Scientist: Which surface of the target, a DUF1883 domain-containing protein from a Calditrichota bacterium, does this nanobody cover?

Target: MKYLHYHFNLKSNNVVQVDLKSPAYIRLLNEEHYRAYREGKQYRFFGGLAESSPANIKPPHKGEWHLCIDLSGRDGELGATVHIIQEVASTRKQSKSKKRK

Starting nanobody: QVQLQESGGGLVQAGGSLRLSCAASGNVSRINYMGWYRQAPGKEREFVAGIFYSEPEYADSVKGRFTISRDNAKNTVYLQMNSLKPEDTAVYYCAAYLRNGVQPYWGQGTQVTVSS

Colleague: Mainly the target's loops and strands from Arg44 to His61, plus His33 on a helix. Nanobody numbering here is sequential, rather than by an antibody scheme. Every structure and binding effect is computed, and none is measured.

Scientist: The first mutant changes the binder's tyrosine 97 to tryptophan, in CDR3.

Colleague: Predicted affinity is lower. Either ring rests against the target's Phe46 and Pro60 and hydrogen-bonds to its Lys58 backbone, but tryptophan loses the bond to the Pro59 backbone, which may explain the drop.

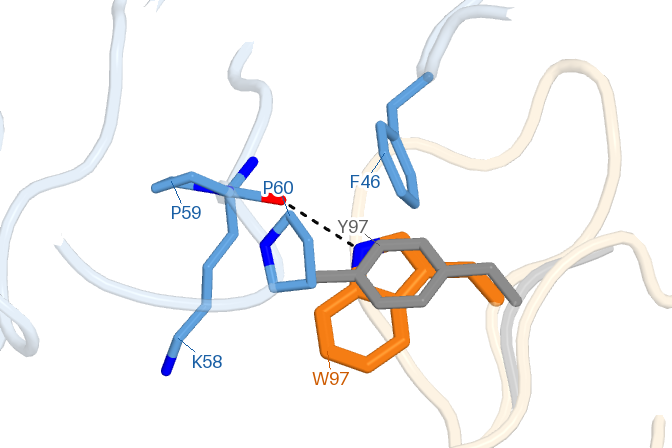
Tyrosine 97 to tryptophan near target Phe46 and Lys58 to Pro60, with the old side chain gray, the new one orange and target residues blue. Only one of the repeated predictions is pictured each time, with dashes for its possible hydrogen bonds; the discussion ignores those that don't recur across predictions.

Scientist: What about tyrosine 53 to glutamate in CDR2, with tyrosine 97 to valine and valine 102 to glutamine in CDR3?

Colleague: Predicted binding is much weaker, and no reliable pose emerges. Originally, Tyr53 lies against the target's Arg44, Tyr97 covers Phe46 and Pro60, and Val102 meets Asn56 and Ile57. Losing so much nonpolar contact is a plausible cause, but no single swap can be blamed.

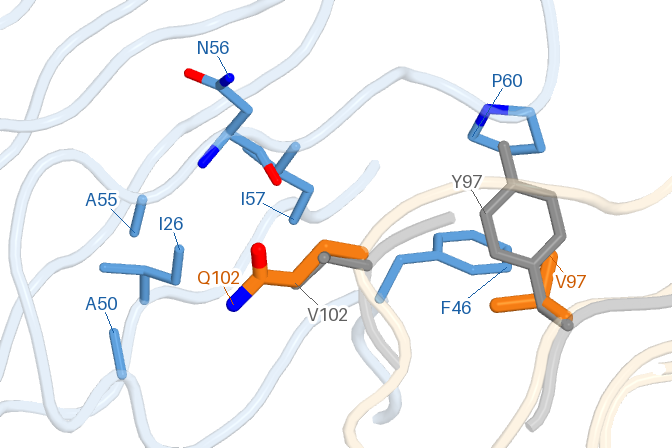
Valine 102 to glutamine and tyrosine 97 to valine, near target Phe46, Ile57 and Pro60.

Scientist: And tyrosine 97 to tryptophan with valine 102 to phenylalanine and glutamine 103 to arginine?

Colleague: Predicted affinity is higher, so this becomes the incumbent, the design to beat. Phe102 keeps valine's backbone bond to the target's Lys58 and spreads across Ile26, Gly47, Gly48, Ala50 and Ile57. Arg103 forms a salt bridge with the target's Glu87, where glutamine only grazed the surface. The binder's Asn32, in CDR1, gains a hydrogen bond to the Phe45 backbone. Since Trp97 alone is expected to hurt, the gain probably involves the other swaps.

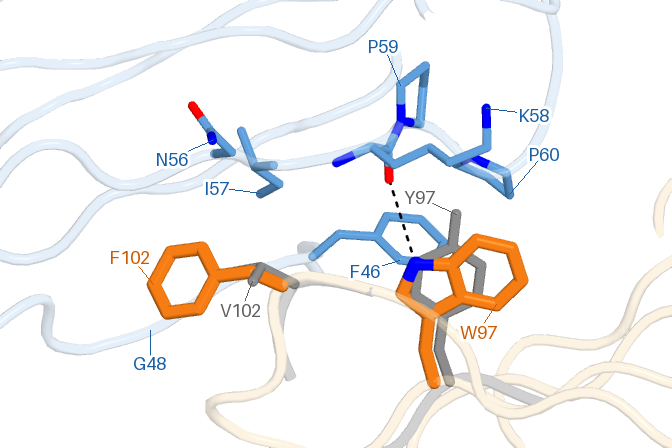
Valine 102 to phenylalanine and tyrosine 97 to tryptophan, near target Phe46, Gly48, Ile57 and Pro60.

Scientist: From there, asparagine 32 to threonine, phenylalanine 52 to methionine and arginine 103 to glycine?

Colleague: The combination is predicted to be tolerated, without displacing the incumbent. The Asn32 bond and Arg103 salt bridge disappear, suggesting neither is essential. In CDR2, Met52 loses phenylalanine's contact with the target's Phe45 but still provides a greasy partner for Arg44 and Phe46.

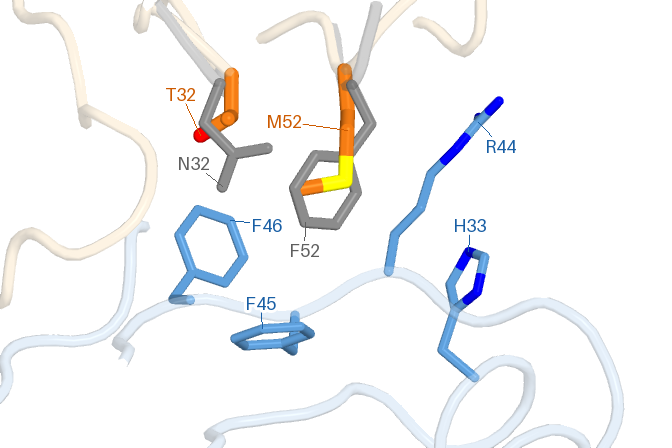
Phenylalanine 52 to methionine and asparagine 32 to threonine, near target Arg44 to Phe46.

Scientist: How about tyrosine 33 to glutamate, tyrosine 53 to valine and phenylalanine 102 to aspartate?

Colleague: That is expected to hurt badly, and the binder cannot be placed with confidence. Tyr33, in CDR1, normally covers the target's Phe46 and Pro60. It and Phe102 become acids facing nonpolar surfaces, where shedding water is probably costly. The Tyr53 ring beside Arg44 goes too.

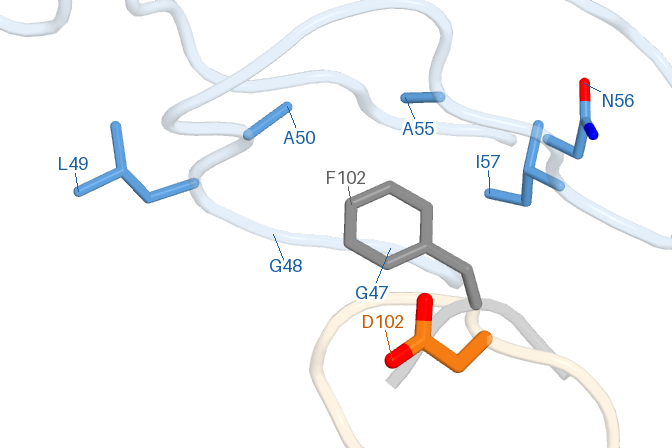
Phenylalanine 102 to aspartate, overlaid on the earlier pose near target Gly47 to Ala50 and Ile57.

Scientist: Phenylalanine 102 to leucine, alone?

Colleague: Predicted binding is weaker. Leucine keeps the backbone bond to the target's Lys58 and touches Gly47 and Ala55 to Ile57, but gives up Ile26, Gly48 and Ala50. The binder's Gly101 also loses its backbone bond to Gly47. Glycines leave the target's backbone exposed, and a broad, flat ring seems to cover it better.

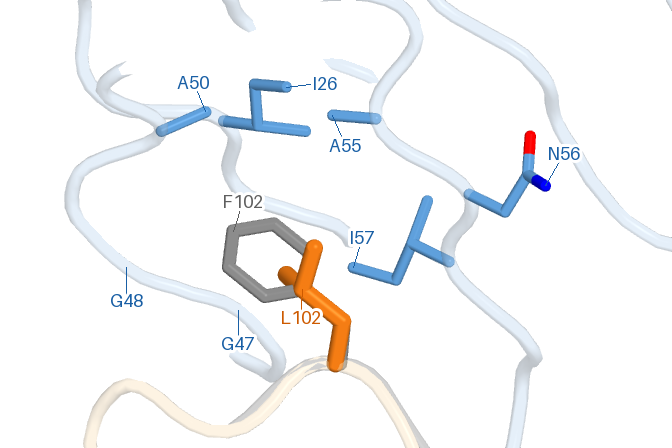
Phenylalanine 102 to leucine, near target Ile26, Gly47, Gly48, Ala50 and Ile57.

Scientist: Next, tyrosine 53 to leucine, asparagine 100 to proline and glycine 101 to threonine.

Colleague: These are predicted to be damaging. Positions 100 and 101 in CDR3 both stop pairing with the backbone of the target's Gly47, and the Asn100 bond to Leu49 goes. Proline has no amide hydrogen and restricts the loop, which may contribute. Leu53 also leaves the target's Arg44 and Asn32 releases Phe45, although the binder's Phe52 and Pro104 gain contacts.

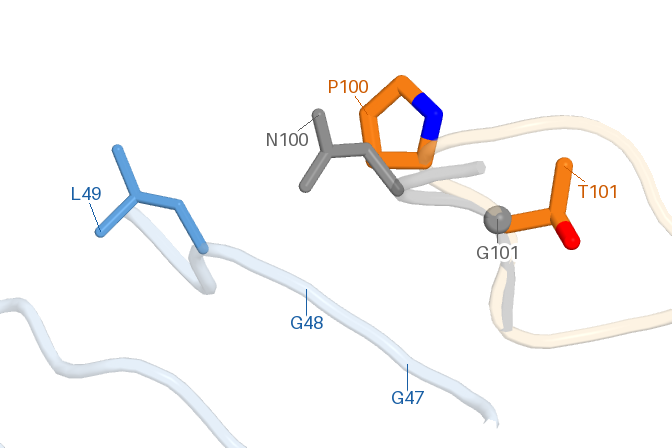
Asparagine 100 to proline and glycine 101 to threonine, beside target Gly47 to Leu49.

Scientist: What of asparagine 32 to lysine, phenylalanine 52 to aspartate and glutamate 57 to aspartate?

Colleague: Predicted affinity is far lower. Lys32 preserves the bond to the target's Phe45, and Asp52 makes a salt bridge with Arg44, but the ring's packing along Arg44 to Phe46 is gone. Asp57 still hydrogen-bonds to the target's His61 without nestling against it, and the binder's Glu55 loses its bond to His33. The new charge pair apparently cannot repay those losses.

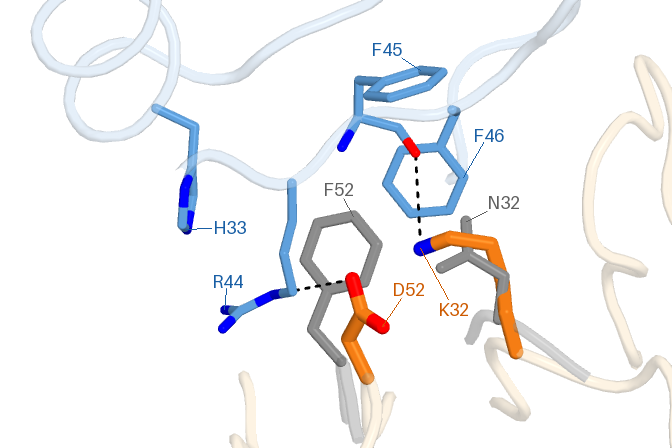
Phenylalanine 52 to aspartate and asparagine 32 to lysine, near target His33 and Arg44 to Phe46.

Scientist: Then phenylalanine 52 to tyrosine, tryptophan 97 to leucine and glycine 101 to glutamine?

Colleague: The set is predicted to be severely damaging, and the binder shifts. Tyr52 retains its packing and adds a bond to the target's Phe45 backbone. Leu97, however, merely brushes Phe46 and loses Pro60 and Lys58, while positions 100 and 101 both release Gly47. I suspect the CDR3 losses matter most.

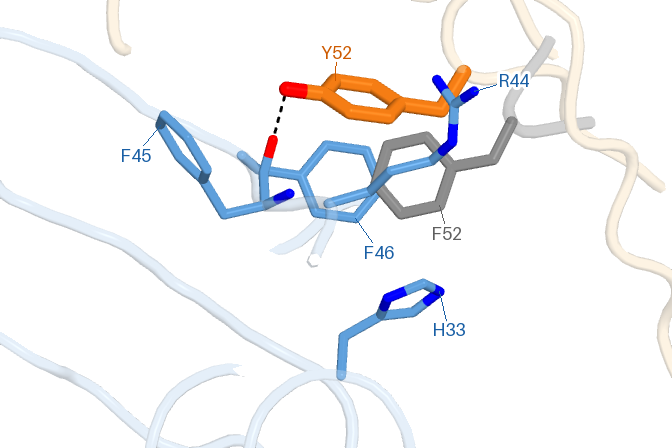
Phenylalanine 52 to tyrosine, near target His33 and Arg44 to Phe46.

Scientist: Suppose we take tyrosine 33 to methionine, phenylalanine 52 to proline and tyrosine 53 to aspartate.

Colleague: Predicted binding is far weaker, again with a shifted pose. Met33 keeps the target's Phe46 but loses Pro60, as does the framework's Tyr37. Pro52 reaches only Arg44, which Asp53 hardly meets. Removing these rings together probably leaves the Phe46 and Pro60 patch poorly covered.

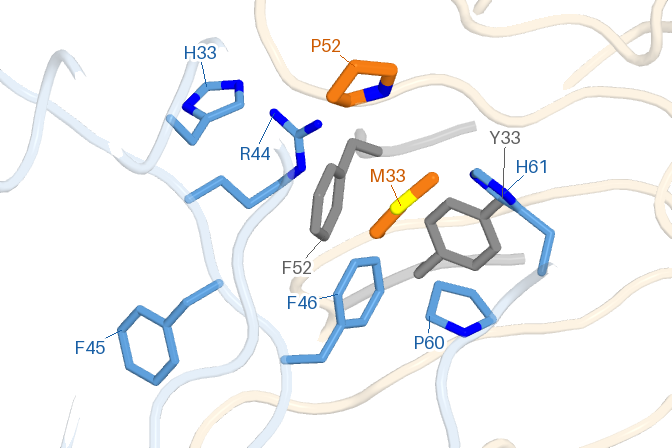
Phenylalanine 52 to proline and tyrosine 33 to methionine, near target Arg44 to Phe46 and Pro60.

Scientist: And tyrosine 33 to valine, asparagine 100 to tyrosine and proline 104 to tyrosine?

Colleague: They are expected to hurt greatly, leaving no trustworthy pose. Valine may be too short to replace Tyr33 against the target's Phe46 and Pro60. The new tyrosines might also disturb CDR3, where Asn100 bonds to Gly47 and Leu49 and Pro104 skims Lys58.

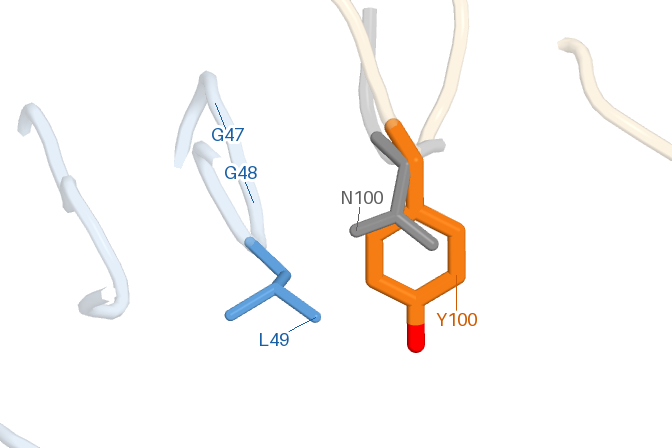
Asparagine 100 to tyrosine, overlaid on the earlier pose beside target Gly47 to Leu49.

Scientist: Just arginine 103 to leucine?

Colleague: This swap is predicted to be advantageous and joins the incumbent. Leucine trades the salt bridge with the target's Glu87 for packing against Ile57, and the binder's Asn32 loses its bond. Exposed salt bridges compete with water, so nonpolar contact may be worth more here.

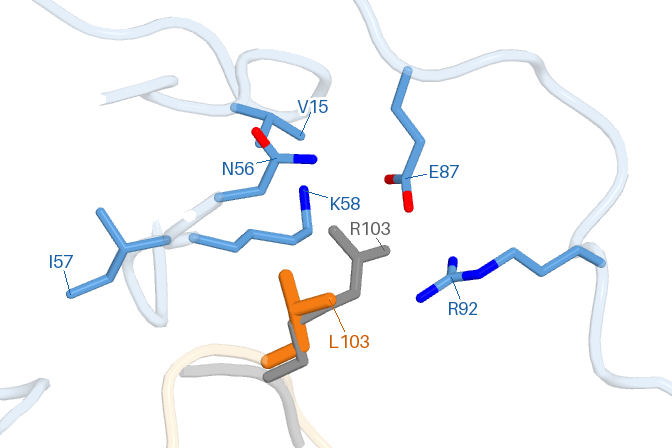
Arginine 103 to leucine, near target Ile57, Lys58 and Glu87.

Scientist: What does tyrosine 53 to glycine do?

Colleague: Predicted affinity is about unchanged, and the incumbent stays. Contact with the target's Arg44 nearly vanishes, while the Asn32 bond returns. The ring seems dispensable, so the earlier losses involving position 53 may owe more to the accompanying swaps.

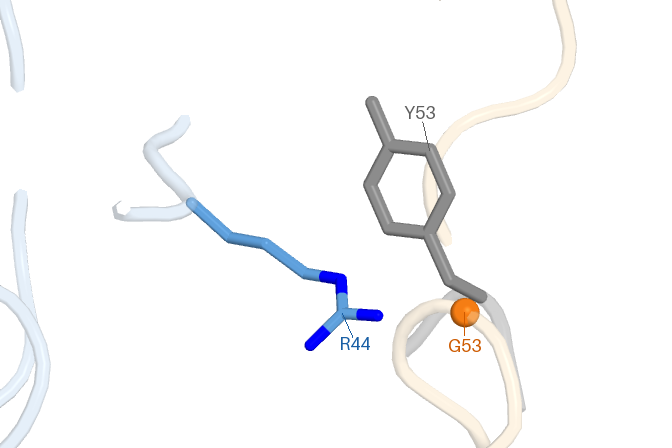
Tyrosine 53 to glycine, beside target Arg44.

Scientist: Now glycine 101 to histidine, phenylalanine 102 to tryptophan and leucine 103 to tyrosine.

Colleague: Predicted binding is neither stronger nor weaker, so none is kept. His101 loses the backbone bond to the target's Gly47. Trp102 covers phenylalanine's patch plus Leu49 and Ala55, and Tyr103 trades Ile57 for Val15, Asn56 and Lys58. Gains and losses may cancel.

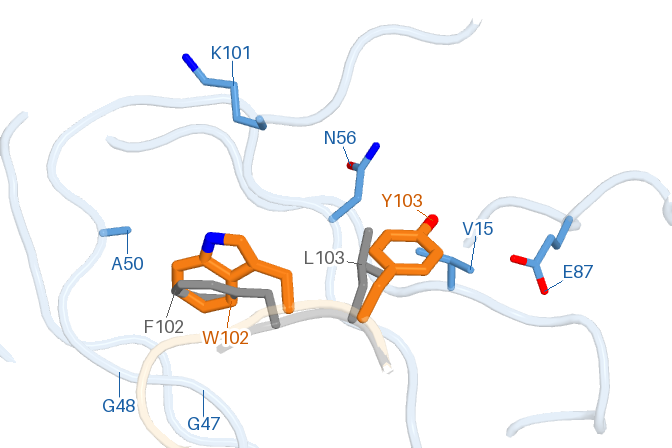
Phenylalanine 102 to tryptophan and leucine 103 to tyrosine, near target Val15, Gly48, Ala50 and Asn56.

Scientist: What about glutamate 55 to threonine, asparagine 100 to glycine and glycine 101 to leucine?

Colleague: Together they are expected to help, giving a new incumbent. Thr55 abandons glutamate's bonds to the target's His33 and Arg44, but also removes a negative charge near the target's Glu32. Gly100 keeps its backbone bond to Gly47, whereas Leu101 does not, and Leu103 leaves Ile57. The binder's Phe52 gains His33, its Glu57 settles against His61, and Asn32 bonds to Phe45 again. Relieved repulsion could contribute, but the contacts offer no clear explanation.

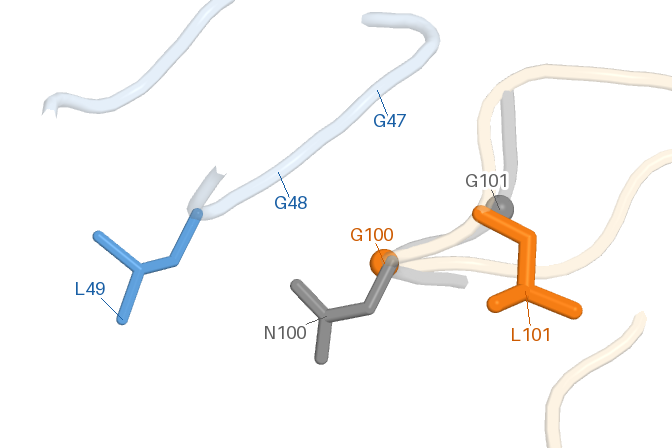
Asparagine 100 to glycine and glycine 101 to leucine, beside target Gly47 to Leu49.

Scientist: And phenylalanine 52 to lysine?

Colleague: Predicted affinity is much lower, with no dependable pose. This swap alone removes the ring from the target's His33 and Arg44 to Phe46, and would put a positive charge near Arg44. Either could matter.

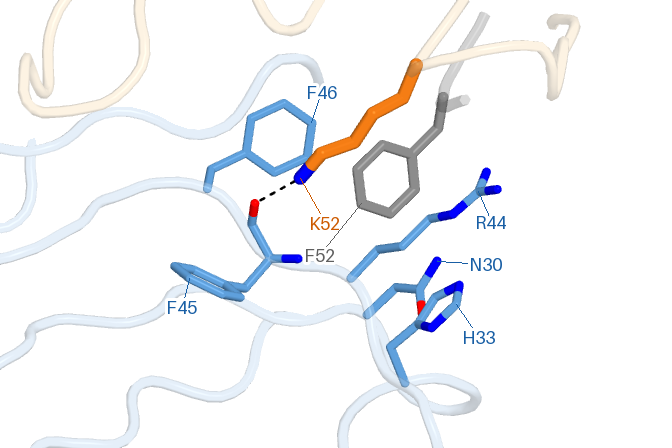
Phenylalanine 52 to lysine, near target His33 and Arg44 to Phe46.

Scientist: Which design comes out best overall?

Colleague: The one carrying Thr55, Trp97, Gly100, Leu101, Phe102 and Leu103. Its predicted binding is far stronger than the starting nanobody's, with a confidently modelled interface.

Final nanobody: QVQLQESGGGLVQAGGSLRLSCAASGNVSRINYMGWYRQAPGKEREFVAGIFYSTPEYADSVKGRFTISRDNAKNTVYLQMNSLKPEDTAVYYCAAWLRGLFLPYWGQGTQVTVSS

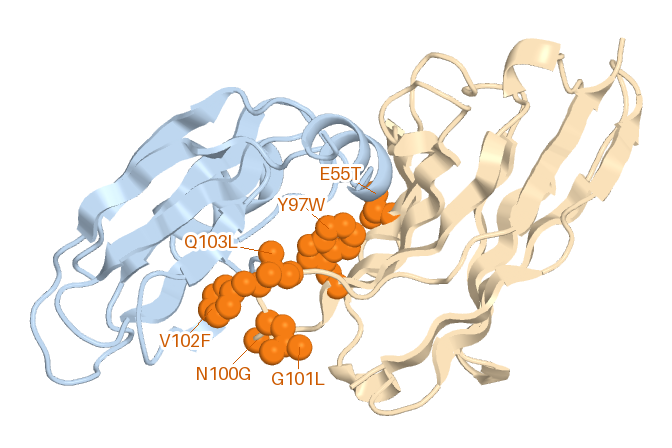
The final complex, with the target pale blue, the binder pale orange and side chains that differ from the start as orange spheres.

Scientist: So what does this target want from a binder?

Colleague: The predictions favor aromatic coverage supported by backbone hydrogen bonds. Binder position 102 suits a broad ring over the target's Ile26, Gly48, Ala50 and Ile57, with its backbone paired to Lys58. Position 52 suits a sizeable uncharged side chain along Arg44 to Phe46. Rings at 33 and 97 cover Phe46 and Pro60, though they are removed only alongside other swaps.

The favored designs also keep position 100 bonded to the target's Gly47, the binder's Tyr37 against Pro60, and its Phe47 and Glu57 against His61. Leucine is preferred to arginine at 103, while 32, 53 and 101 look more forgiving. The predictions argue against charges at 52 and, less directly, at 33 and 102, and against giving up packing for a salt bridge.